# Mutating an antibody Fv against a YdhG-like protein

The binder covers a stretch of helices and loops on a YdhG-like domain-containing protein from Alphaproteobacteria. Nonpolar side chains share this surface with several acidic residues and an arginine.

Target sequence: MDTNDIHDIDAAIKEIVDTLHPDARYLPKYGGEVIAPDPDSDKTFVGGIYAYDGYVSLELSKGATFDDPSARLEGKGKARRHLKFQSAQEVADKDAAFYLRQALADYL

Starting binder: VH: QVQLVQSGAEVKKPGSSVKVSCKASGGTYGTNVVHWVRQAPGQGLEWIGRINLSRGTTNYNQKFKGRATITADKSTSTAYMELSSLRSEDTAVYYCARLFVTGYSDTYYWGQGTLVTVSS VL: QIQLTQSPSSLSASVGDRVTITCSASSSVFFLYWYQQKPGKAPKAWIYYTSSLQSGVPSRFSGSGSGTDYTLTISSLQPEDFATYYCQQGPGKPWTFGGGTKVEIK

The two are predicted to dock like this:
């Protein structure tokens, strides 16, 4: 996976977040960026964006509580789930917007 | 169906100010995001700015910075846009648009528009 | 600020024609939005996230594109499609709109 693919996936995720919640911020943490929905808090996040070898992960802090009718969420933690993307097209194909609406619901 | 209801048309003199209101009536799934857009007669759409209804945080088109003030009254679910130092080129229909989010879609519902005429 | 250039600015077509409207961005965007506006009315959200139709939009409408080049297509133009169509990009802090494409029925 090259740098352009990572940049494009990152930008596509952020475009969805920015559409839903234009006050959202992206703060460097844990080797990637957390999605901070509260403009007055650097400690509250709903998820994060992390690049790995071969994919970008969108982490969803409360993903275990989400409606997931197509069974697209991955992960086995108590609360966290994620989506993995190998291209910006997969951000659309895996309906990241459906999950980001749920992640941001308390701030909409 | 959600209706965004805007205040009525206004006729203003150059140098004065106008304040347009936008109230959501009824409905669910309305977010805190409200945008203001204007359209001069026979022209395209021009973004003025946006507000978060709950927090009052704003962002403005640089063109209107210093003249536009967007505010909200959370208790009445009403957004306001005030434009000062009016000129004849500010004659336009002023629209509010509020983002609504369901589990399946994001959509903007628009108010009916408020005609502001600045006579020179 | 990203500028959007729509083409054509106006067109006339017959009922049943295939109509294509283009929107070119000054730099890459990842999603584009379309609005329909009829005379004397507020714009209506029409297409979001480039290709998703808003509820109630007829299936003869489609959106496509990536990077800087986007299209709205009407596969078989109908009399009720007379309107001005605007593209819009939104995730940049200022919204920007294309100049509009007025569609007239011959």
């Amino acid at each position: 996976m090259d740098t352009n693919d990572i940049h494009d996936i990152d930008a596509a995720i952020k475009e969805i977040v920015d559409t839903l919640h234009p006050d959202a911020r992206y703060l460097p943490k844990y080797g990637g960026e957390v999605i901070a929905p509260d403009p007055d808090s650097d400690k509250t996040f709903v998820g994060g964006i992390y690049a790995y070898d071969g994919y970008v992960s969108l982490e969803l802090s409360k993903g275990a509580t989400f409606d997931d009718p197509s069974a697209r969420l991955e992960g086995k933690g108590k609360a966290r789930r994620h989506l993995k993307f190998q291209s910006a097209q997969e951000v659309a194909d895996k309906d990241a917007a459906f999950y980001l609406r749920q992640a941001l619901a308390d701030y909409l | 169906q959600v209706q965004l209801v805007q205040s009525g048309a206004e006729v203003k003199k150059p140098g004065s100010s106008v304040k347009v209101s936008c109230k959501a009536s009824g409905g669910t799934y309305g977010t805190n995001v409200v945008h203001w857009v204007r359209q001069a007669p026979g022209q395209g759409l021009e973004w003025i700015g946006r507000i978060n209804l709950s927090r009052g945080t704003t962002n403005y088109n640089q063109k209107f910075k210093g003249r536009a003030t967007i505010t909200a009254d959370k208790s009445t679910s009403t957004a306001y846009m005030e434009l000062s130092s009016l000129r004849s080129e500010d004659t336009a229909v002023y629209y509010c648009a509020r983002l609504f989010v369901t589990g399946y879609s994001d959509t903007y519902y628009w108010g009916q528009g408020t005609l502001v005429t600045v006579s020179s | 600020q990203i500028q959007l250039t729509q083409s054509p600015s106006s067109l006339s077509a017959s009922v049943g024609d295939r109509v294509t409207i283009t929107c070119s961005a000054s730099s890459s965007v990842f999603f584009l939005y379309w609005y329909q506006q009829k005379p004397g009315k507020a714009p209506k959200a029409w297409i979001y996230y480039t290709s998703s139709l808003q509820s109630g939009v007829p299936s003869r409408f489609s959106g496509s594109g990536s990077g800087t080049d986007y299209t709205l297509t009407i596969s078989s133009l109908q009399p009720e499609d007379f309107a001005t169509y605007y593209c819009q990009q939104g995730p940049g802090k200022p919204w920007t709109f294309g100049g509009g494409t007025k569609v007239e029925i011959k």

Every structure and outcome here is computed, and no binding has been measured. Binder residues carry the prefix VH or VL, and numbering runs sequentially along each chain instead of following an antibody scheme. Each variant is built on, and compared with, the best design so far, initially the starting binder.

## 1. VH T31L + VL Y33N

How does VH T31L + VL Y33N look for binding? Poor; predicted binding deteriorates sharply. VH T31, in CDR-H1, rests against target L108, while VL Y33, in CDR-L1, only grazes target E15 and T19. The mutated binder cannot be placed reliably on the target, and neither mutation can be blamed alone.

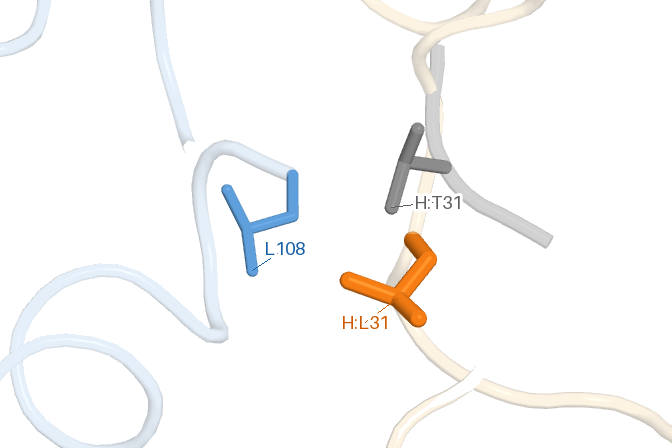
VH T31L beside target L108, with the old side chain gray, the new one orange and the target blue. Dashes in these pictures mark polar contacts in a single prediction; the text goes by what most predictions agree on, which may be fewer bonds.

## 2. VH T31F

Does VH T31F improve binding, or is it a liability? It is predicted to be a severe liability. Replacing the small threonine beside target L108 with an aromatic ring is enough to leave the binding arrangement uncertain. The site may depend on threonine's particular shape or its hydroxyl.

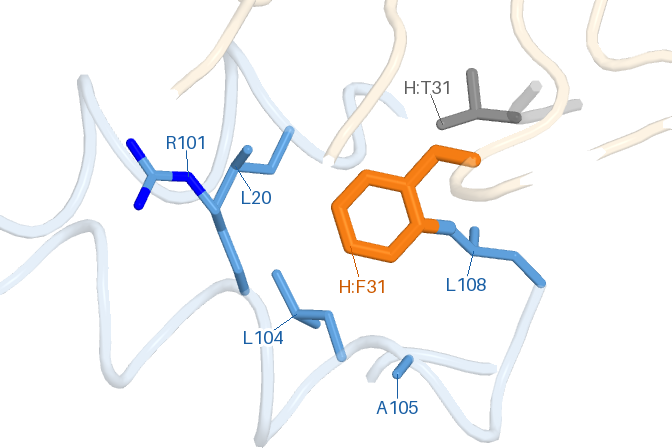
VH T31F with target L20, R101, L104, A105 and L108.

## 3. VH T31A + VL Y49L

Does VH T31A + VL Y49L affect how the binder binds the target? It seems to: modelled binding weakens greatly. Alanine trims the side chain that meets target L108, and leucine replaces a CDR-L2 ring lying against target I16 and A97. No dependable complex emerges. Both new residues are nonpolar, so hydrophobicity alone appears insufficient at one or both sites.

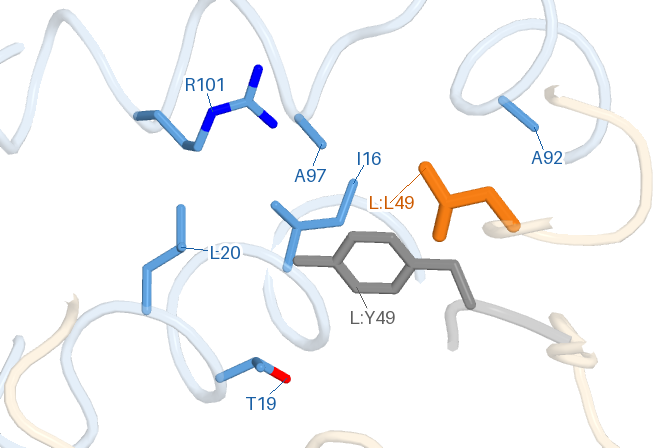
VL Y49L with target I16, T19, L20, A92, A97 and R101.

## 4. VH G103S + VL Y49E

Is VH G103S + VL Y49E expected to enhance or reduce affinity? It is expected to reduce it substantially. VH G103, in CDR-H3, hydrogen-bonds through its backbone to target R101, which serine could in principle also do. The glutamate brings a charge toward nonpolar target I16 and A97. That is a plausible cost, but the mutations come together and the resulting geometry is unresolved.

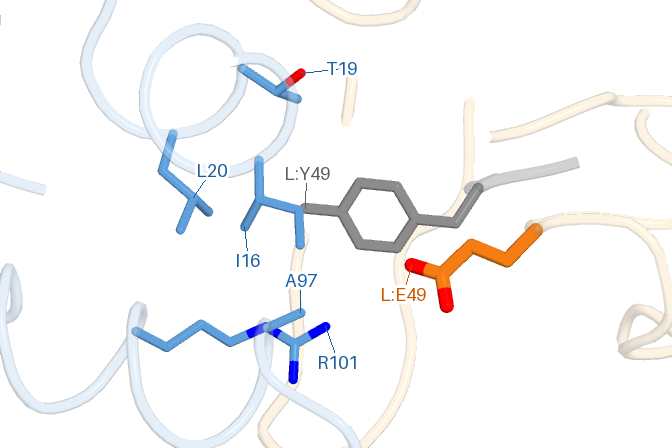
VL Y49E with target I16, T19, L20, A97 and R101.

## 5. VH T31I + VH S105E

If I introduce VH T31I + VH S105E, does binding go down? Yes, it drops steeply in the prediction. Isoleucine keeps threonine's branching beside target L108 but loses the hydroxyl. VH S105, in CDR-H3, only brushes target R101. A glutamate there might seem a natural partner for the arginine, yet no trustworthy structure supports such a salt bridge.

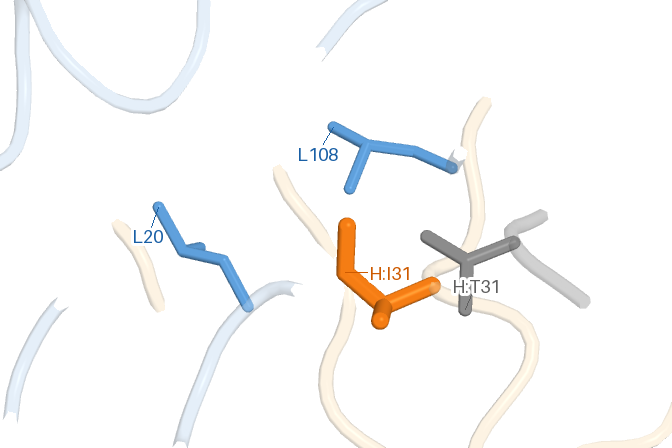
VH T31I with target L20 and L108.

## 6. VL F31K

If the binder carried VL F31K, would its binding get stronger? No, it is predicted to become much weaker. This CDR-L1 phenylalanine lies against target E15 and I16, and with lysine the binder finds no clear placement. Any attraction to the glutamate apparently fails to repay the loss of the ring's packing.

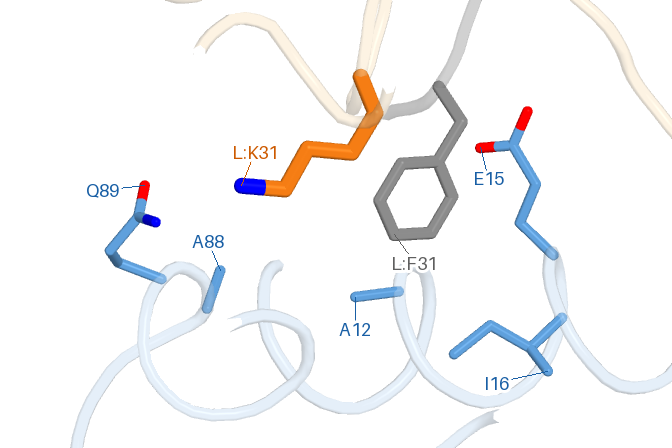
VL F31K with target A12, E15, I16, A88 and Q89.

## 7. VL F31K + VL Y49L

How does VL F31K + VL Y49L look for binding? Poor; computed binding deteriorates badly. Both original rings touch target I16, and without them the docking is uncertain. The lysine is already damaging alone, so this variant says little about the leucine.

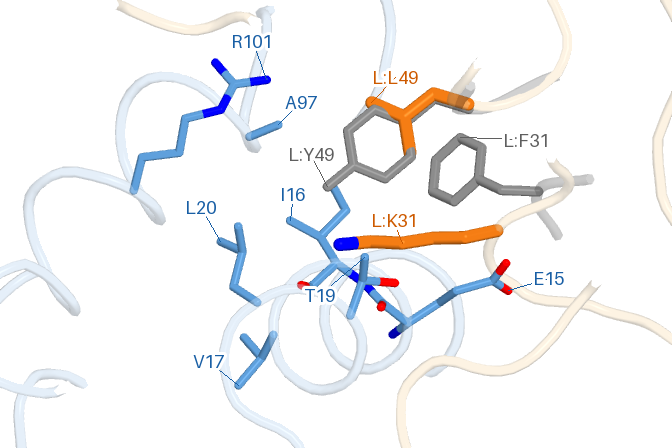
VL F31K + VL Y49L laid onto the earlier design's pose, with target residues including E15, I16 and A97.

## 8. VH S105R

Does VH S105R improve binding, or is it a liability? It is a liability, with weaker predicted binding. A small serine at the fringe of target R101 becomes a long, positive side chain. Crowding or charge repulsion could be responsible, though the new complex is too uncertain to show either.

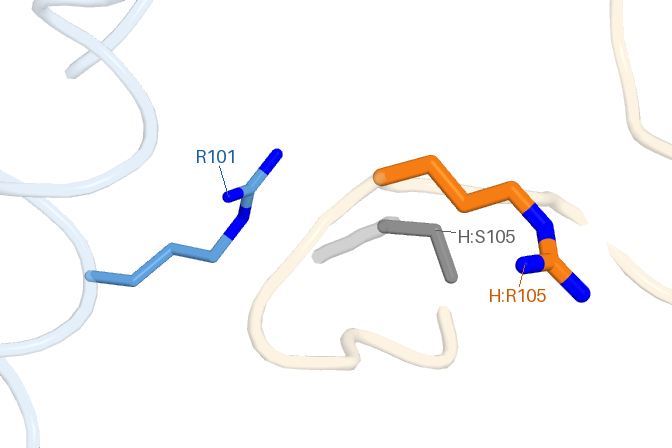
VH S105R beside target R101.

## 9. VH L99K

Does VH L99K make a difference to binding? It seems to: predicted binding weakens markedly. VH L99, in CDR-H3, makes a leucine-to-leucine contact with target L20. The lysine variant has no well-defined fit, probably because a charged group is a poor substitute in this hydrophobic pairing.

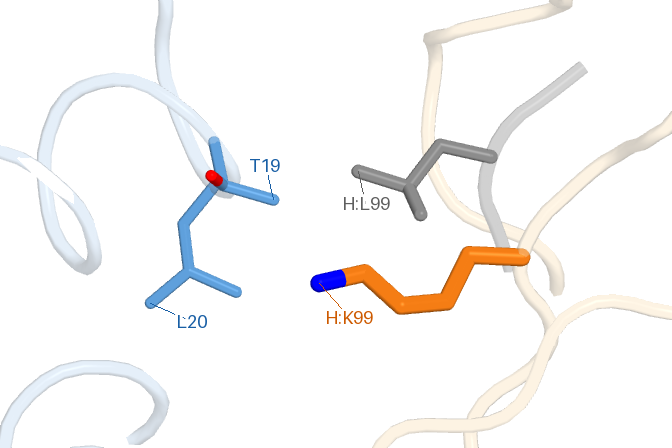
VH L99K with target T19 and L20.

## 10. VH G103R + VL K93S

Is VH G103R + VL K93S expected to enhance or reduce affinity? It is expected to enhance it. VH R103 keeps the backbone hydrogen bond to target R101, while its side chain lies along target F98 and Q102 and forms a salt bridge with target D67. Elsewhere, VH N52 and VH T57 gain packing against target D23.

VL position 93, in CDR-L3, has no lasting target contact before or after. The arginine is thus the likelier contributor, although this pair cannot establish that. Both mutations are carried forward in the best design so far.

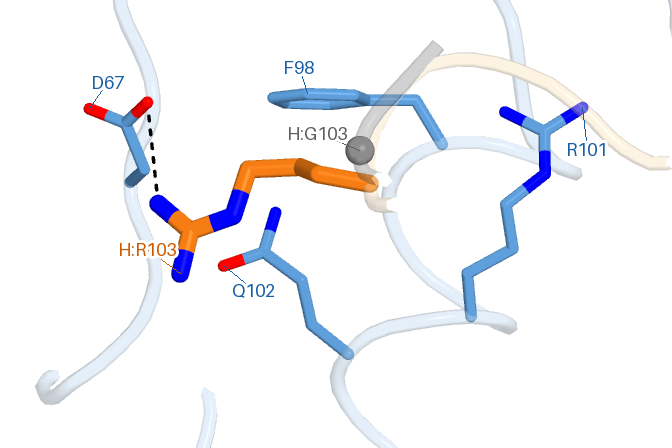
VH G103R with target D67, F98, R101 and Q102.

## 11. VH D106G + VL Y49R

If I introduce VH D106G + VL Y49R, does binding go down? Yes, modelled binding falls a long way. Glycine removes the CDR-H3 carboxylate that forms a salt bridge with target R101, and arginine replaces the ring against target I16 with a charged group. Either could hurt, and the prediction settles on no reliable arrangement.

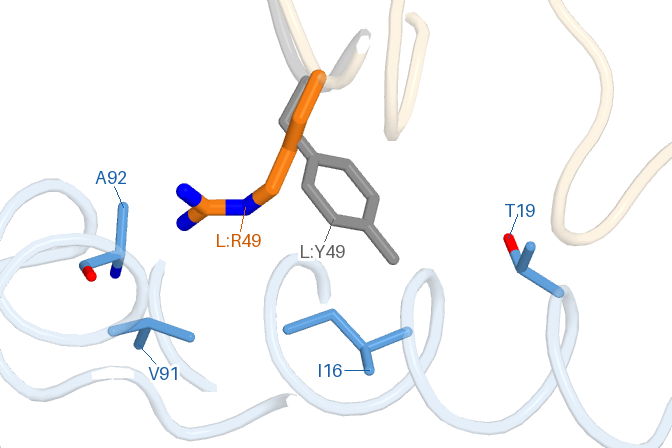
VL Y49R laid onto the earlier design's pose, with target I16, T19, V91 and A92.

## 12. VL P94S

If the binder carried VL P94S, would its binding get stronger? Yes, it is predicted to get stronger. Neither proline nor serine at this CDR-L3 position touches the target consistently. Packing is even lost between VH N52 and target D23, and between VL P91 and target E15, so the contacts do not explain the gain. Removing the proline may let the loop relax. VL P94S joins the best design so far.

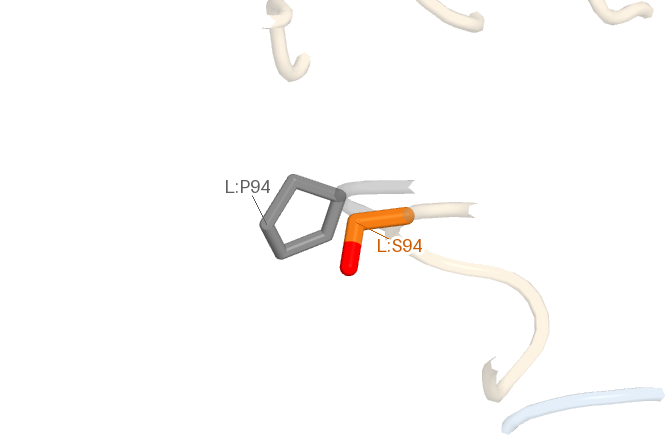
VL P94S, with no target residue near enough to be drawn.

## 13. VH T57H + VH D106V

How does VH T57H + VH D106V look for binding? Poor; predicted binding deteriorates. In CDR-H2, histidine touches target D23 and P39 but gives up threonine's hydrogen bond to that aspartate. Valine sits against target L20 and R101 but cannot keep the salt bridge to the arginine.

VH R103 also loses its packing with target F98 and Q102, and VH Y104 its backbone hydrogen bond to target R101. Taken together, the changes suggest that simple contact does not replace matched polar interactions.

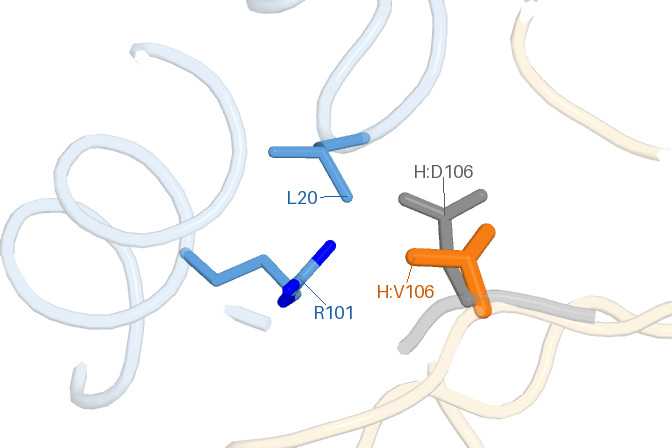
VH D106V with target L20 and R101.

## 14. VH S105Q + VL F31Y

Does VH S105Q + VL F31Y improve binding, or is it a liability? It is a major liability in the prediction. Glutamine, like serine, only skims target R101. Tyrosine keeps phenylalanine's contacts with target E15 and I16 but loses target A12, and VH R103 no longer rests on target Q102. The added hydroxyl may fit poorly, but these modest shifts do not fully explain so large a drop.

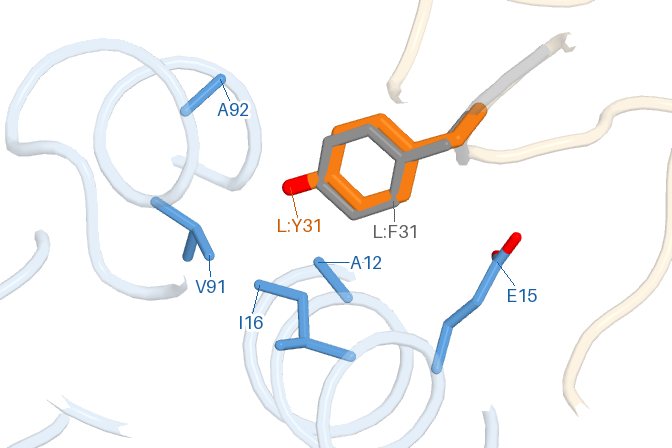
VL F31Y with target A12, E15, I16, V91 and A92.

## 15. VH R55Q + VL Y49K

Does VH R55Q + VL Y49K affect binding? It seems to: computed binding becomes far weaker. VH R55, in CDR-H2, leans on target P39 and pairs with target D40 in a salt bridge that neutral glutamine cannot make. Lysine again trades the ring beside target I16 and A97 for a charge. The binder's position becomes doubtful, and the two effects cannot be separated.

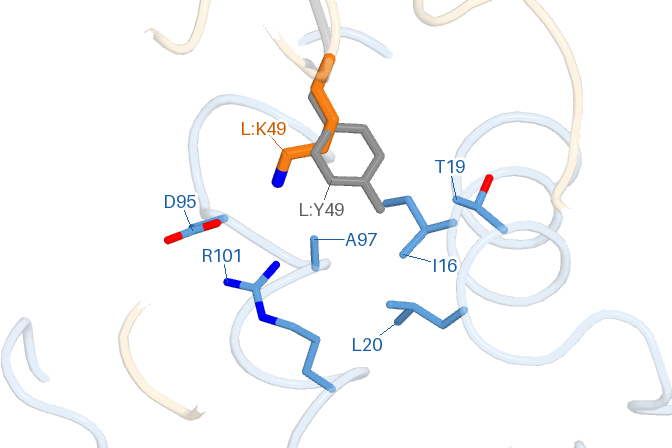
VL Y49K with target I16, T19, L20, D95, A97 and R101.

## 16. VH Y104P

Is VH Y104P expected to enhance or reduce affinity? It is expected to reduce it greatly. This CDR-H3 tyrosine rests on target F98, and its backbone hydrogen-bonds to target R101. Proline removes the aromatic ring and constrains the backbone, either of which could explain why no convincing complex is found.

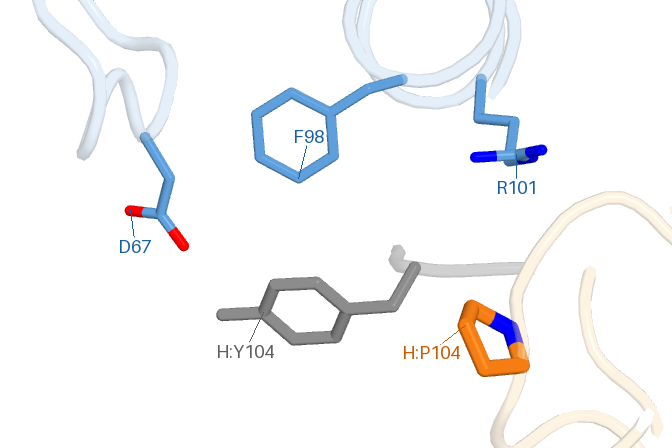
VH Y104P laid onto the earlier design's pose, with target D67, F98 and R101.

## 17. VH L99G

If I introduce VH L99G, does binding go down? Yes, predicted binding drops heavily. Glycine has no side chain to reach target L20, and the contact between VH T31 and target L108 disappears too. With lysine also faring badly here, the position seems to need hydrophobic bulk.

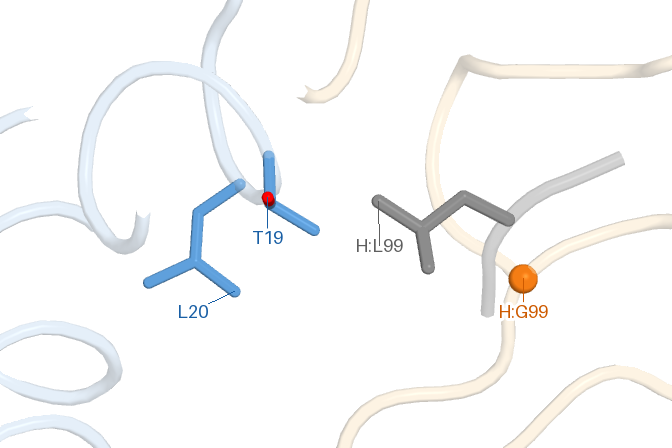
VH L99G with target T19 and L20.

## 18. VH R103S

If the binder carried VH R103S, would its binding get stronger? No, it is expected to weaken sharply. Serine makes a backbone hydrogen bond to target R101, as glycine does, but loses the salt bridge to target D67 and the packing along target F98 and Q102. This single mutation isolates the arginine's importance, which probably comes from its reach and charge.

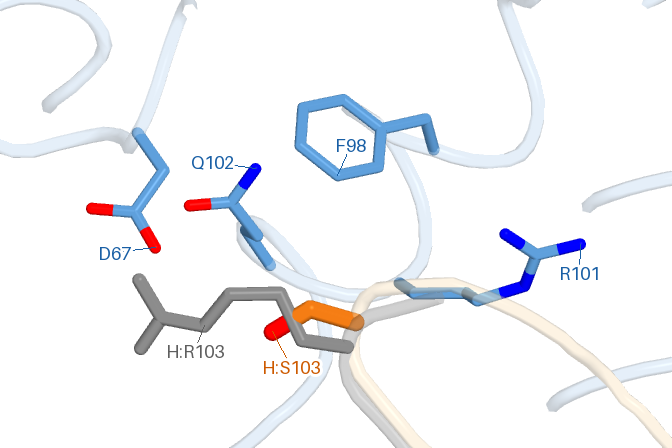
VH R103S with target D67, F98, R101 and Q102.

## What this target wants from a binder

The best design overall comes from variant 12 and carries VH G103R + VL K93S + VL P94S. Its predicted binding is far better than the starting binder's, and its interface is modelled with confidence.

Final binder: VH: QVQLVQSGAEVKKPGSSVKVSCKASGGTYGTNVVHWVRQAPGQGLEWIGRINLSRGTTNYNQKFKGRATITADKSTSTAYMELSSLRSEDTAVYYCARLFVTRYSDTYYWGQGTLVTVSS VL: QIQLTQSPSSLSASVGDRVTITCSASSSVFFLYWYQQKPGKAPKAWIYYTSSLQSGVPSRFSGSGSGTDYTLTISSLQPEDFATYYCQQGPGSSWTFGGGTKVEIK

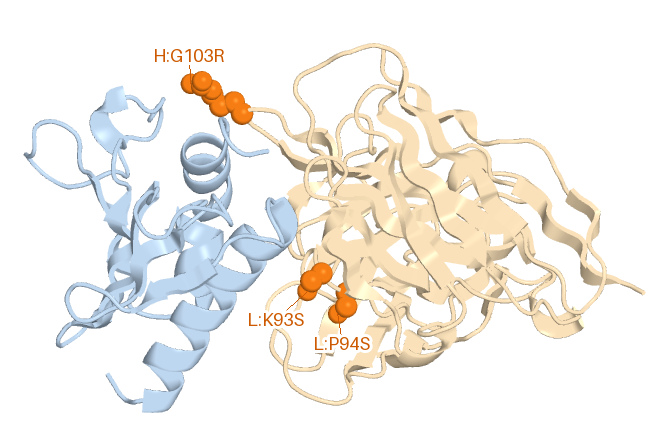
The whole final complex, with the target pale blue, the binder pale orange and the side chains that differ from the start as orange spheres.

The predictions favor a CDR-H3 that combines complementary charges with hydrophobic packing: arginine at VH 103 to reach target D67, leucine at VH 99 against target L20, and tyrosine at VH 104 on target F98. They also favor a compact threonine at VH 31 beside target L108 and phenylalanine at VL 31 over target A12, E15 and I16. Single mutations support each of these choices.

Evidence from paired mutations is less direct, but favors keeping the VL Y49 ring against target I16 and A97, the salt bridges from VH D106 to target R101 and from VH R55 to target D40, and the hydrogen bond from VH T57 to target D23. At the margins, serine is preferred at VH 105, and also at VL 94 despite its lack of direct contact.

The predictions argue against putting charges where rings or leucine pack, removing salt bridges, enlarging VH 31 or VH 105, shrinking VH 99 or VH 103, and placing proline at VH 104.